# Fitting an antibody to a DUF1844 domain-containing protein

The binder covers a largely nonpolar helical surface of a bacterial DUF1844 domain-containing protein, along with neighboring loops. It is an antibody Fv: at the start, its heavy-chain loops lie across the helices, while its light chain mainly meets the target's N-terminal stretch.

Target sequence: MSSGDEKRGETFVMRGEARSASEESISFSTFIVGLGTAVLIHLGGAPNPETGQTEKDLPLARQNLDLLSMLRAKTRGNLTAEEEKLFDGLLADLRLRYVEATKR

Starting design: VH: EVQLLESGGGLVQPGGSLRLSCAASGFTWLLSAMSWVRQAPGKGLEWVSSIYVFDPNSYYADSVKGRFTISRDNSKNTLYLQMNSLRAEDTAVYYCARSLYYLGKPYFTFRVWGQGTTVTVSS VL: QAVLTQPASLSASPGASASLTCTLRSGINVGSYYIYWYQQKPGSPPQYLLRYKSDSSKQQGSGVPSRFSGSKDASANAGILLISGLQSEDEADYYCMIGHDNVLVFGGGTKLTVL

All structures and effects on binding described here come from a computer model, with no laboratory testing. Residues are numbered sequentially along each chain, and binder residues are marked heavy or light. Each candidate is built on and compared with the template, the best design so far.

## The CDR3 loops and their neighbors

What does heavy R111Y + light G99Y do in the two CDR3 loops?

Prediction: Predicted affinity decreases, and the template stays. Heavy Arg111 only grazes target Pro47, as light Gly99 does target Met14. The tyrosines cannot be placed reliably, so contacts do not explain the loss.

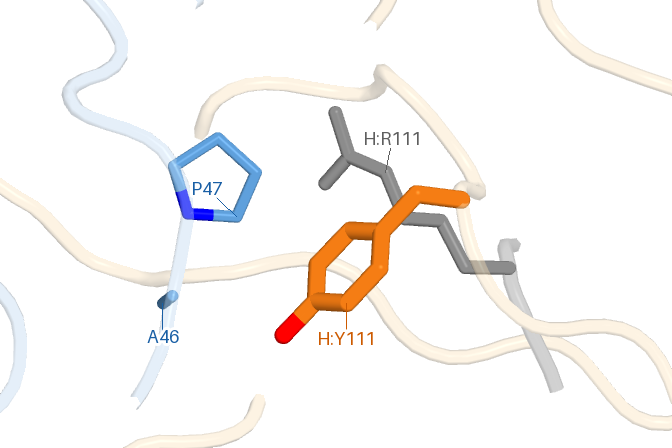
Heavy R111Y is shown by target Ala46 and Pro47, with the old side chain gray, the new one orange and target residues blue. Only one of the repeated predictions is pictured each time, with dashes for its possible hydrogen bonds; only those that persist from model to model count as bonds in the text.

How does heavy L30E + light Y33N + light G99M fare?

Prediction: The candidate is inferior by the score. In the template, heavy Leu30 of CDR-H1 rests against target Leu86 and Gly89, while light Tyr33 meets target Met14 and hydrogen-bonds to the backbone of target Arg15. Glutamate may suit that nonpolar helical patch poorly, but the new pose is uncertain and no substitution is isolated.

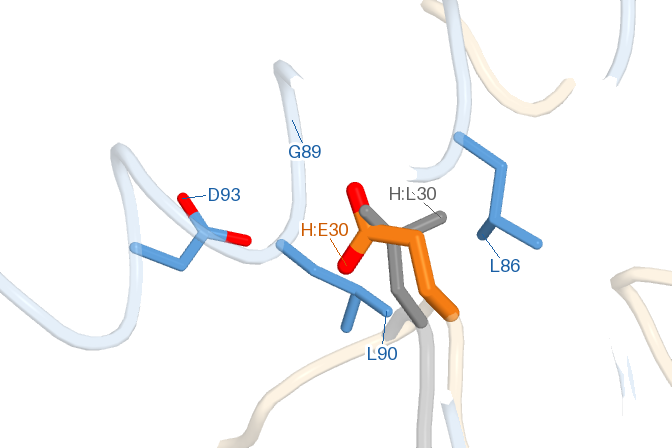
Heavy L30E is laid onto the template's pose beside target Leu86, Gly89, Leu90 and Asp93.

What follows from heavy Y101L + light Y33M + light R51K?

Prediction: The predicted effect is negative. Heavy Tyr101 in CDR-H3 covers target Thr30, Val33 and Gly34, and light framework Arg51 hydrogen-bonds to the backbone of target Pro49. Leucine may cover the helix less well than a flat ring, though there is no dependable pose to confirm this.

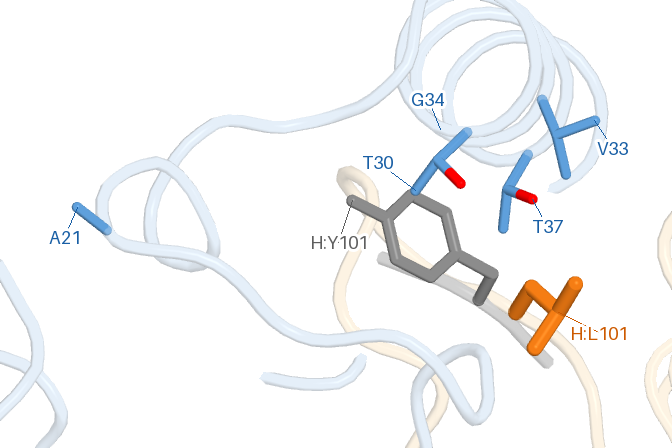
Heavy Y101L appears with target Thr30, Val33, Gly34 and Thr37.

What about heavy L100W + light Y33F?

Prediction: Predicted affinity decreases. Heavy Leu100 in CDR-H3 nestles against target Thr37 and Leu40, where tryptophan may be too bulky. Light Tyr33 also loses its hydroxyl, and the unresolved geometry leaves the cause open.

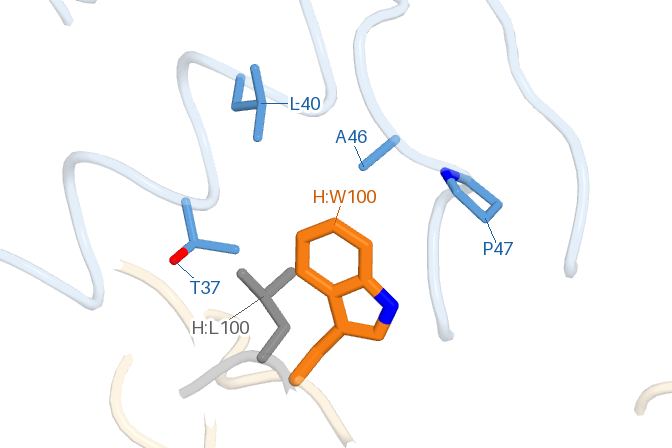
Heavy L100W is drawn with target Thr37, Leu40, Ala46 and Pro47.

## CDR-H2 and the helical face

What happens with heavy D55E alone, in CDR-H2?

Prediction: Predicted affinity increases, and this becomes the template. Heavy Asp55 scarcely reaches target Ser27 and Thr30, whereas glutamate hydrogen-bonds to both. Its extra methylene probably brings the same charge within reach of their hydroxyls. The binder also shifts, bringing heavy Leu31 against target Thr37.

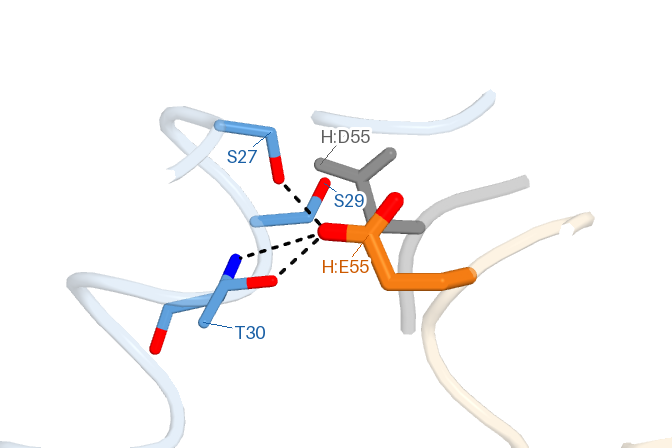
Heavy D55E is shown beside target Ser27, Ser29 and Thr30.

How does heavy L30Y + heavy E55A + heavy Y101F compare?

Prediction: It is far inferior by the score, and its pose is unreliable. Alanine cannot keep the hydrogen bonds to target Ser27 and Thr30, and tyrosine might crowd target Leu86 and Gly89. Either could matter, but this candidate cannot separate the three substitutions.

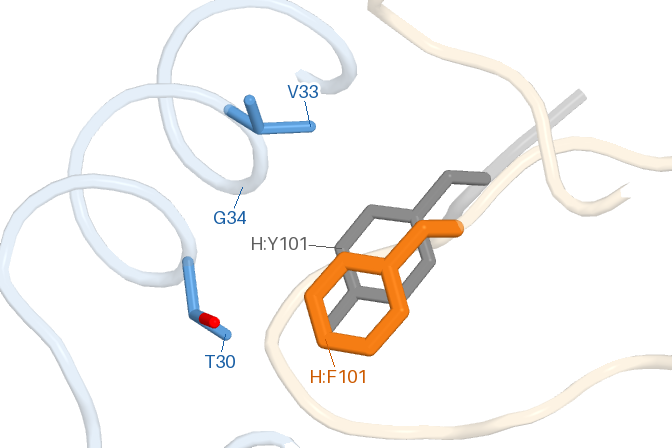
Heavy Y101F appears beside target Thr30, Val33 and Gly34.

## The light-chain loops

What does light K53Y do in CDR-L2?

Prediction: The predicted effect is strongly negative. Light Lys53 has no persistent target contact, yet with tyrosine there the model cannot settle on a complex. The loss belongs to this substitution alone, although contacts do not explain it.

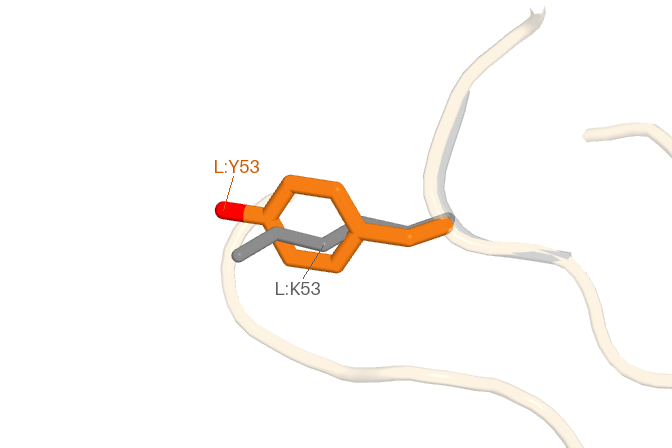
Light K53Y is laid onto the template's pose, with no target residue near enough to draw.

What comes of light S26R + light Y33R + light D101L?

Prediction: Predicted affinity is about unchanged, so the template stays. Light Tyr33, by now only brushing target Arg15 and Gly16, gives way to an arginine that forms a salt bridge with target Glu17. Meanwhile, light Asp101's bridge to target Arg19 is traded for a faint leucine contact with target Ala18. Gain and loss may cancel. Light position 26 holds no lasting contact either way.

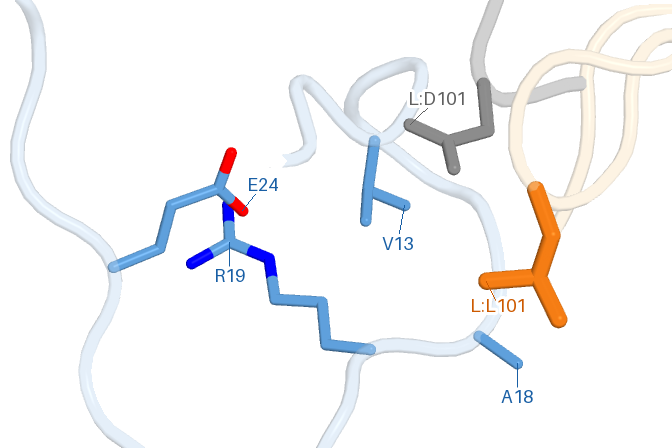
Light D101L is drawn with target Val13, Ala18, Arg19 and Glu24.

## The heavy-chain loops across the helices

What is the effect of heavy T28I in CDR-H1?

Prediction: Predicted affinity increases greatly, and the substitution is kept. Heavy Thr28 hydrogen-bonds to target Asp93 and Arg97 in the template; isoleucine packs against them instead. Charged side chains have carbon stems, which may favor a nonpolar neighbor here. The gain comes with a shift that takes heavy Tyr107 off target Pro49 and breaks light Arg51's bond to that residue's backbone.

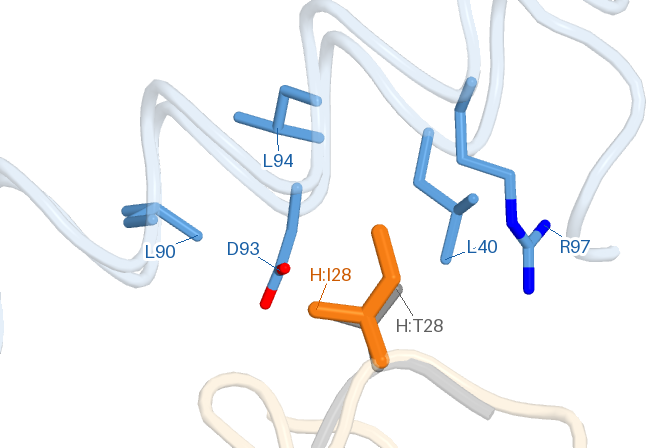
Heavy T28I is shown among target Leu40, Leu90, Asp93, Leu94 and Arg97.

How does heavy Y101F + heavy T109D fare in CDR-H3?

Prediction: The pair is superior by the score and is carried forward. Heavy Phe101 retains the packing against target Thr30, Val33 and Gly34 and the backbone hydrogen bond to target Thr37, so the hydroxyl seems dispensable. Heavy position 109 has no stable contact before or after. As the pose moves, heavy Tyr107 regains target Pro49 and heavy Leu103 leaves target Phe31. Neither substitution can be credited alone.

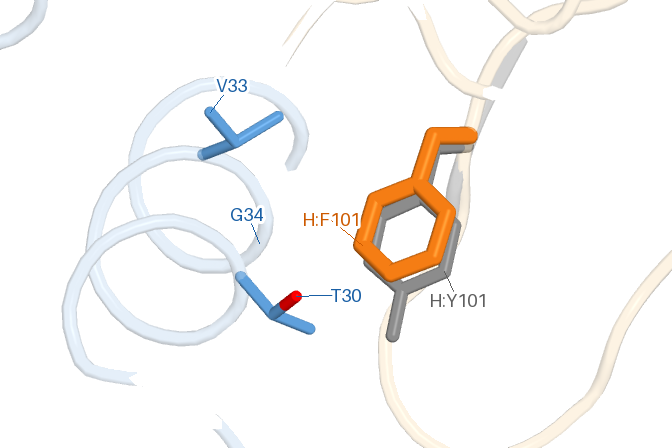
Heavy Y101F is drawn against target Thr30, Val33 and Gly34.

What does heavy E55Y + light S32K + light I98F do?

Prediction: Predicted affinity decreases sharply. Heavy Glu55's hydrogen bonds to target Ser27 and Thr30 give way to a glancing tyrosine contact with the latter, a plausible cause. The binder moves, separating heavy Phe101 from target Gly34 and heavy Leu30 from target Leu90, and breaking heavy Tyr102's bond to the backbone of target Pro47. Neither new light residue engages the target consistently.

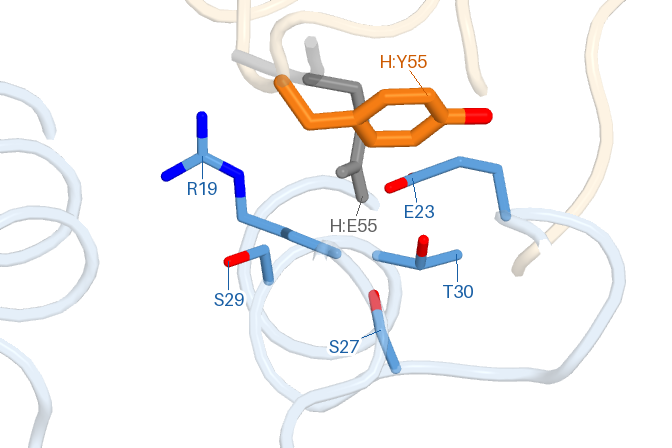
Heavy E55Y appears with target Arg19, Glu23, Ser27, Ser29 and Thr30.

## The light-chain flank and the heavy-chain core

What about light Y33R by itself, in CDR-L1?

Prediction: The predicted effect is roughly neutral, and the template stands. Tyrosine's packing against target Met14 is exchanged for a salt bridge to target Asp5, while heavy Trp47 and light Asn102 take up target Met14. This arginine pairs with target Glu17 in an earlier candidate, suggesting that the N-terminal stretch offers no fixed anchor.

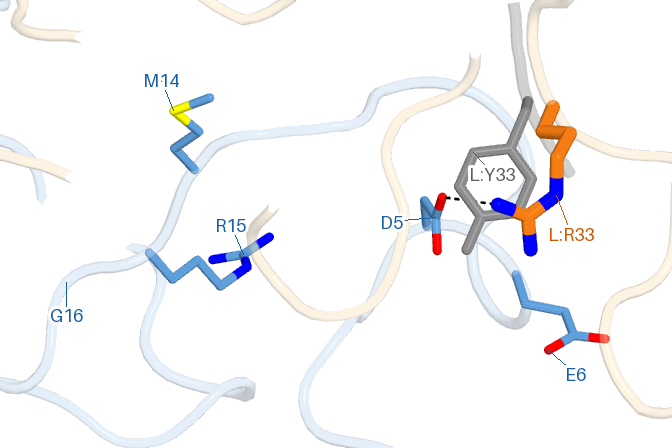
Light Y33R is shown with target Asp5, Glu6, Met14, Arg15 and Gly16.

How does heavy I28Y + light S56Y compare?

Prediction: By the score, it is far inferior. Heavy Ile28 fits against target Asp93 and Arg97, while light Ser56 in CDR-L2 just skims target Glu50. A ring may be too large for the isoleucine's place, but with no trustworthy pose either tyrosine could be responsible.

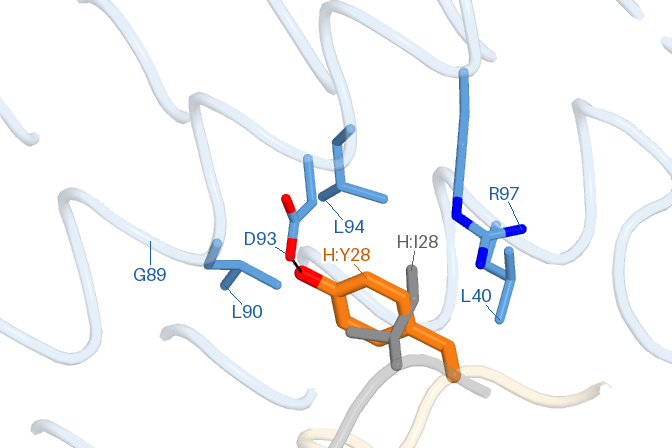
Heavy I28Y is drawn near target Leu90, Asp93, Leu94 and Arg97.

What follows from heavy G26A + heavy F54V + light Y34G?

Prediction: The predicted effect is strongly negative. In the template, heavy Phe54 spans target Thr30, Val33 and Leu86, heavy Gly26 grazes target Arg97, and light Tyr34 makes no lasting contact. Valine may be too short to replace the ring, though adding or removing glycine can also reshape loops. The new arrangement is uncertain.

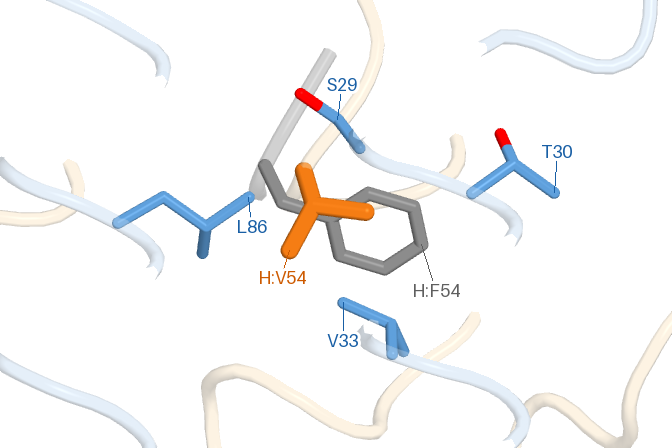
Heavy F54V appears with target Ser29, Thr30, Val33 and Leu86.

What happens with heavy F101L + light R51W?

Prediction: Predicted affinity decreases steeply. In a shifted pose, heavy Leu101 keeps target Thr30, Val33 and the backbone bond to target Thr37, but no longer covers target Gly34. Light Trp51 loses the bond to the backbone of target Pro49 that arginine again makes in this template. Both candidates with heavy Leu101 also replace light Arg51, so the two effects remain entangled.

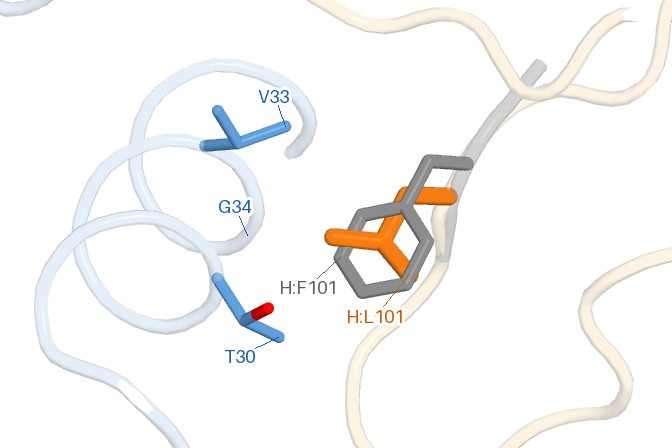
Heavy F101L is shown against target Thr30, Val33 and Gly34.

## Around CDR-H3 and CDR-H2

What does heavy S99A + heavy R111D do at the base of CDR-H3?

Prediction: The predicted effect is positive, and both substitutions enter the template. Heavy Arg111's faint touch on target Pro47 disappears, and neither new residue holds a target contact, so contacts do not explain the gain. The pose shifts, perhaps through altered loop shape or charge.

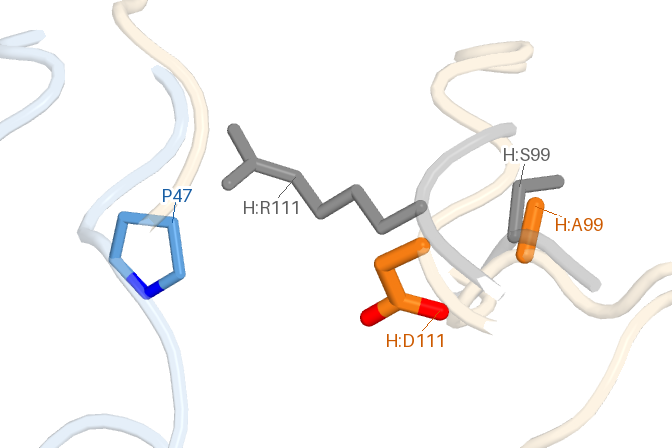
Heavy S99A + heavy R111D is drawn with target Pro47.

How does heavy F54W + heavy P106D + light G99Y fare?

Prediction: The candidate is superior by the score and becomes the template. Heavy Trp54 keeps phenylalanine's contacts with target Thr30, Val33 and Leu86, reaches target Ser29 and adds a hydrogen bond to target Thr30. Its larger ring and NH group plausibly suit this partly polar patch. Heavy Asp106 and light Tyr99 make no regular contact but may contribute indirectly. The binder shifts, and light Arg51 and Gln59 release target Pro49 and Gly52, respectively.

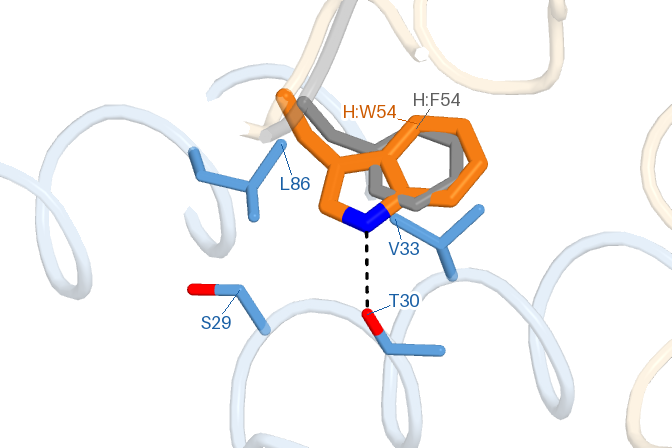
Heavy F54W is shown among target Ser29, Thr30, Val33 and Leu86.

## The whole interface

That last candidate is the best overall, far superior to the start by the score and with a confidently predicted interface. It carries heavy T28I + F54W + D55E + S99A + Y101F + P106D + T109D + R111D, together with light G99Y.

Final design: VH: EVQLLESGGGLVQPGGSLRLSCAASGFIWLLSAMSWVRQAPGKGLEWVSSIYVWEPNSYYADSVKGRFTISRDNSKNTLYLQMNSLRAEDTAVYYCARALFYLGKDYFDFDVWGQGTTVTVSS VL: QAVLTQPASLSASPGASASLTCTLRSGINVGSYYIYWYQQKPGSPPQYLLRYKSDSSKQQGSGVPSRFSGSKDASANAGILLISGLQSEDEADYYCMIYHDNVLVFGGGTKLTVL

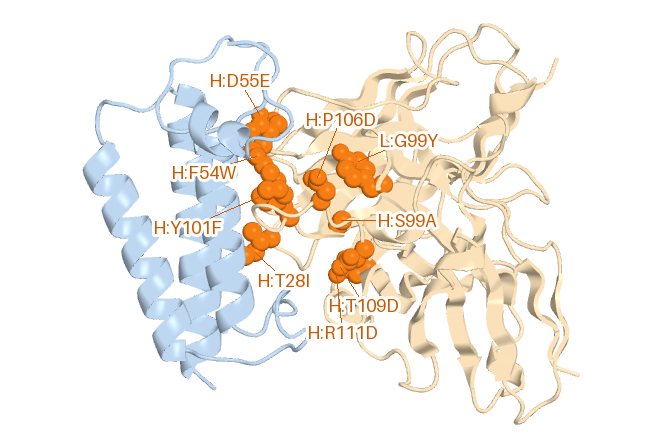
The final complex shows the target in pale blue and the binder in pale orange, with side chains that differ from the start as orange spheres.

The predictions favor an interface carried by the heavy chain. In CDR-H1, they favor aliphatic side chains: heavy Ile28 against target Asp93 and Arg97, heavy Leu30 against target Leu86, Gly89 and Leu90, and heavy Leu31 among target Val33, Leu40 and Leu90. In CDR-H2, they favor a large aromatic at heavy 54 and a glutamate at heavy 55, long enough to hydrogen-bond to target Ser27 and Thr30. Of the retained substitutions, only heavy T28I and D55E are tested alone.

In CDR-H3, the favored design keeps heavy Leu100 against target Thr37 and Leu40, with heavy Phe101 and Leu103 over target Gly34. Heavy Tyr102 and Tyr107 set their rings against target Pro49. Aspartates at heavy 106, 109 and 111 accompany predicted gains without steady contacts of their own.

The predictions argue against light K53Y. More tentatively, because these changes come in combinations, they disfavor bulky rings at heavy 28, 30 or 100, an acid at heavy 30, smaller aliphatic residues at heavy 54 or 101, and loss of the carboxylate at heavy 55. New salt bridges to the target's N-terminal stretch bring no net predicted gain. What the model favors is close nonpolar packing on the helices, with well-placed hydrogen bonds at their edge.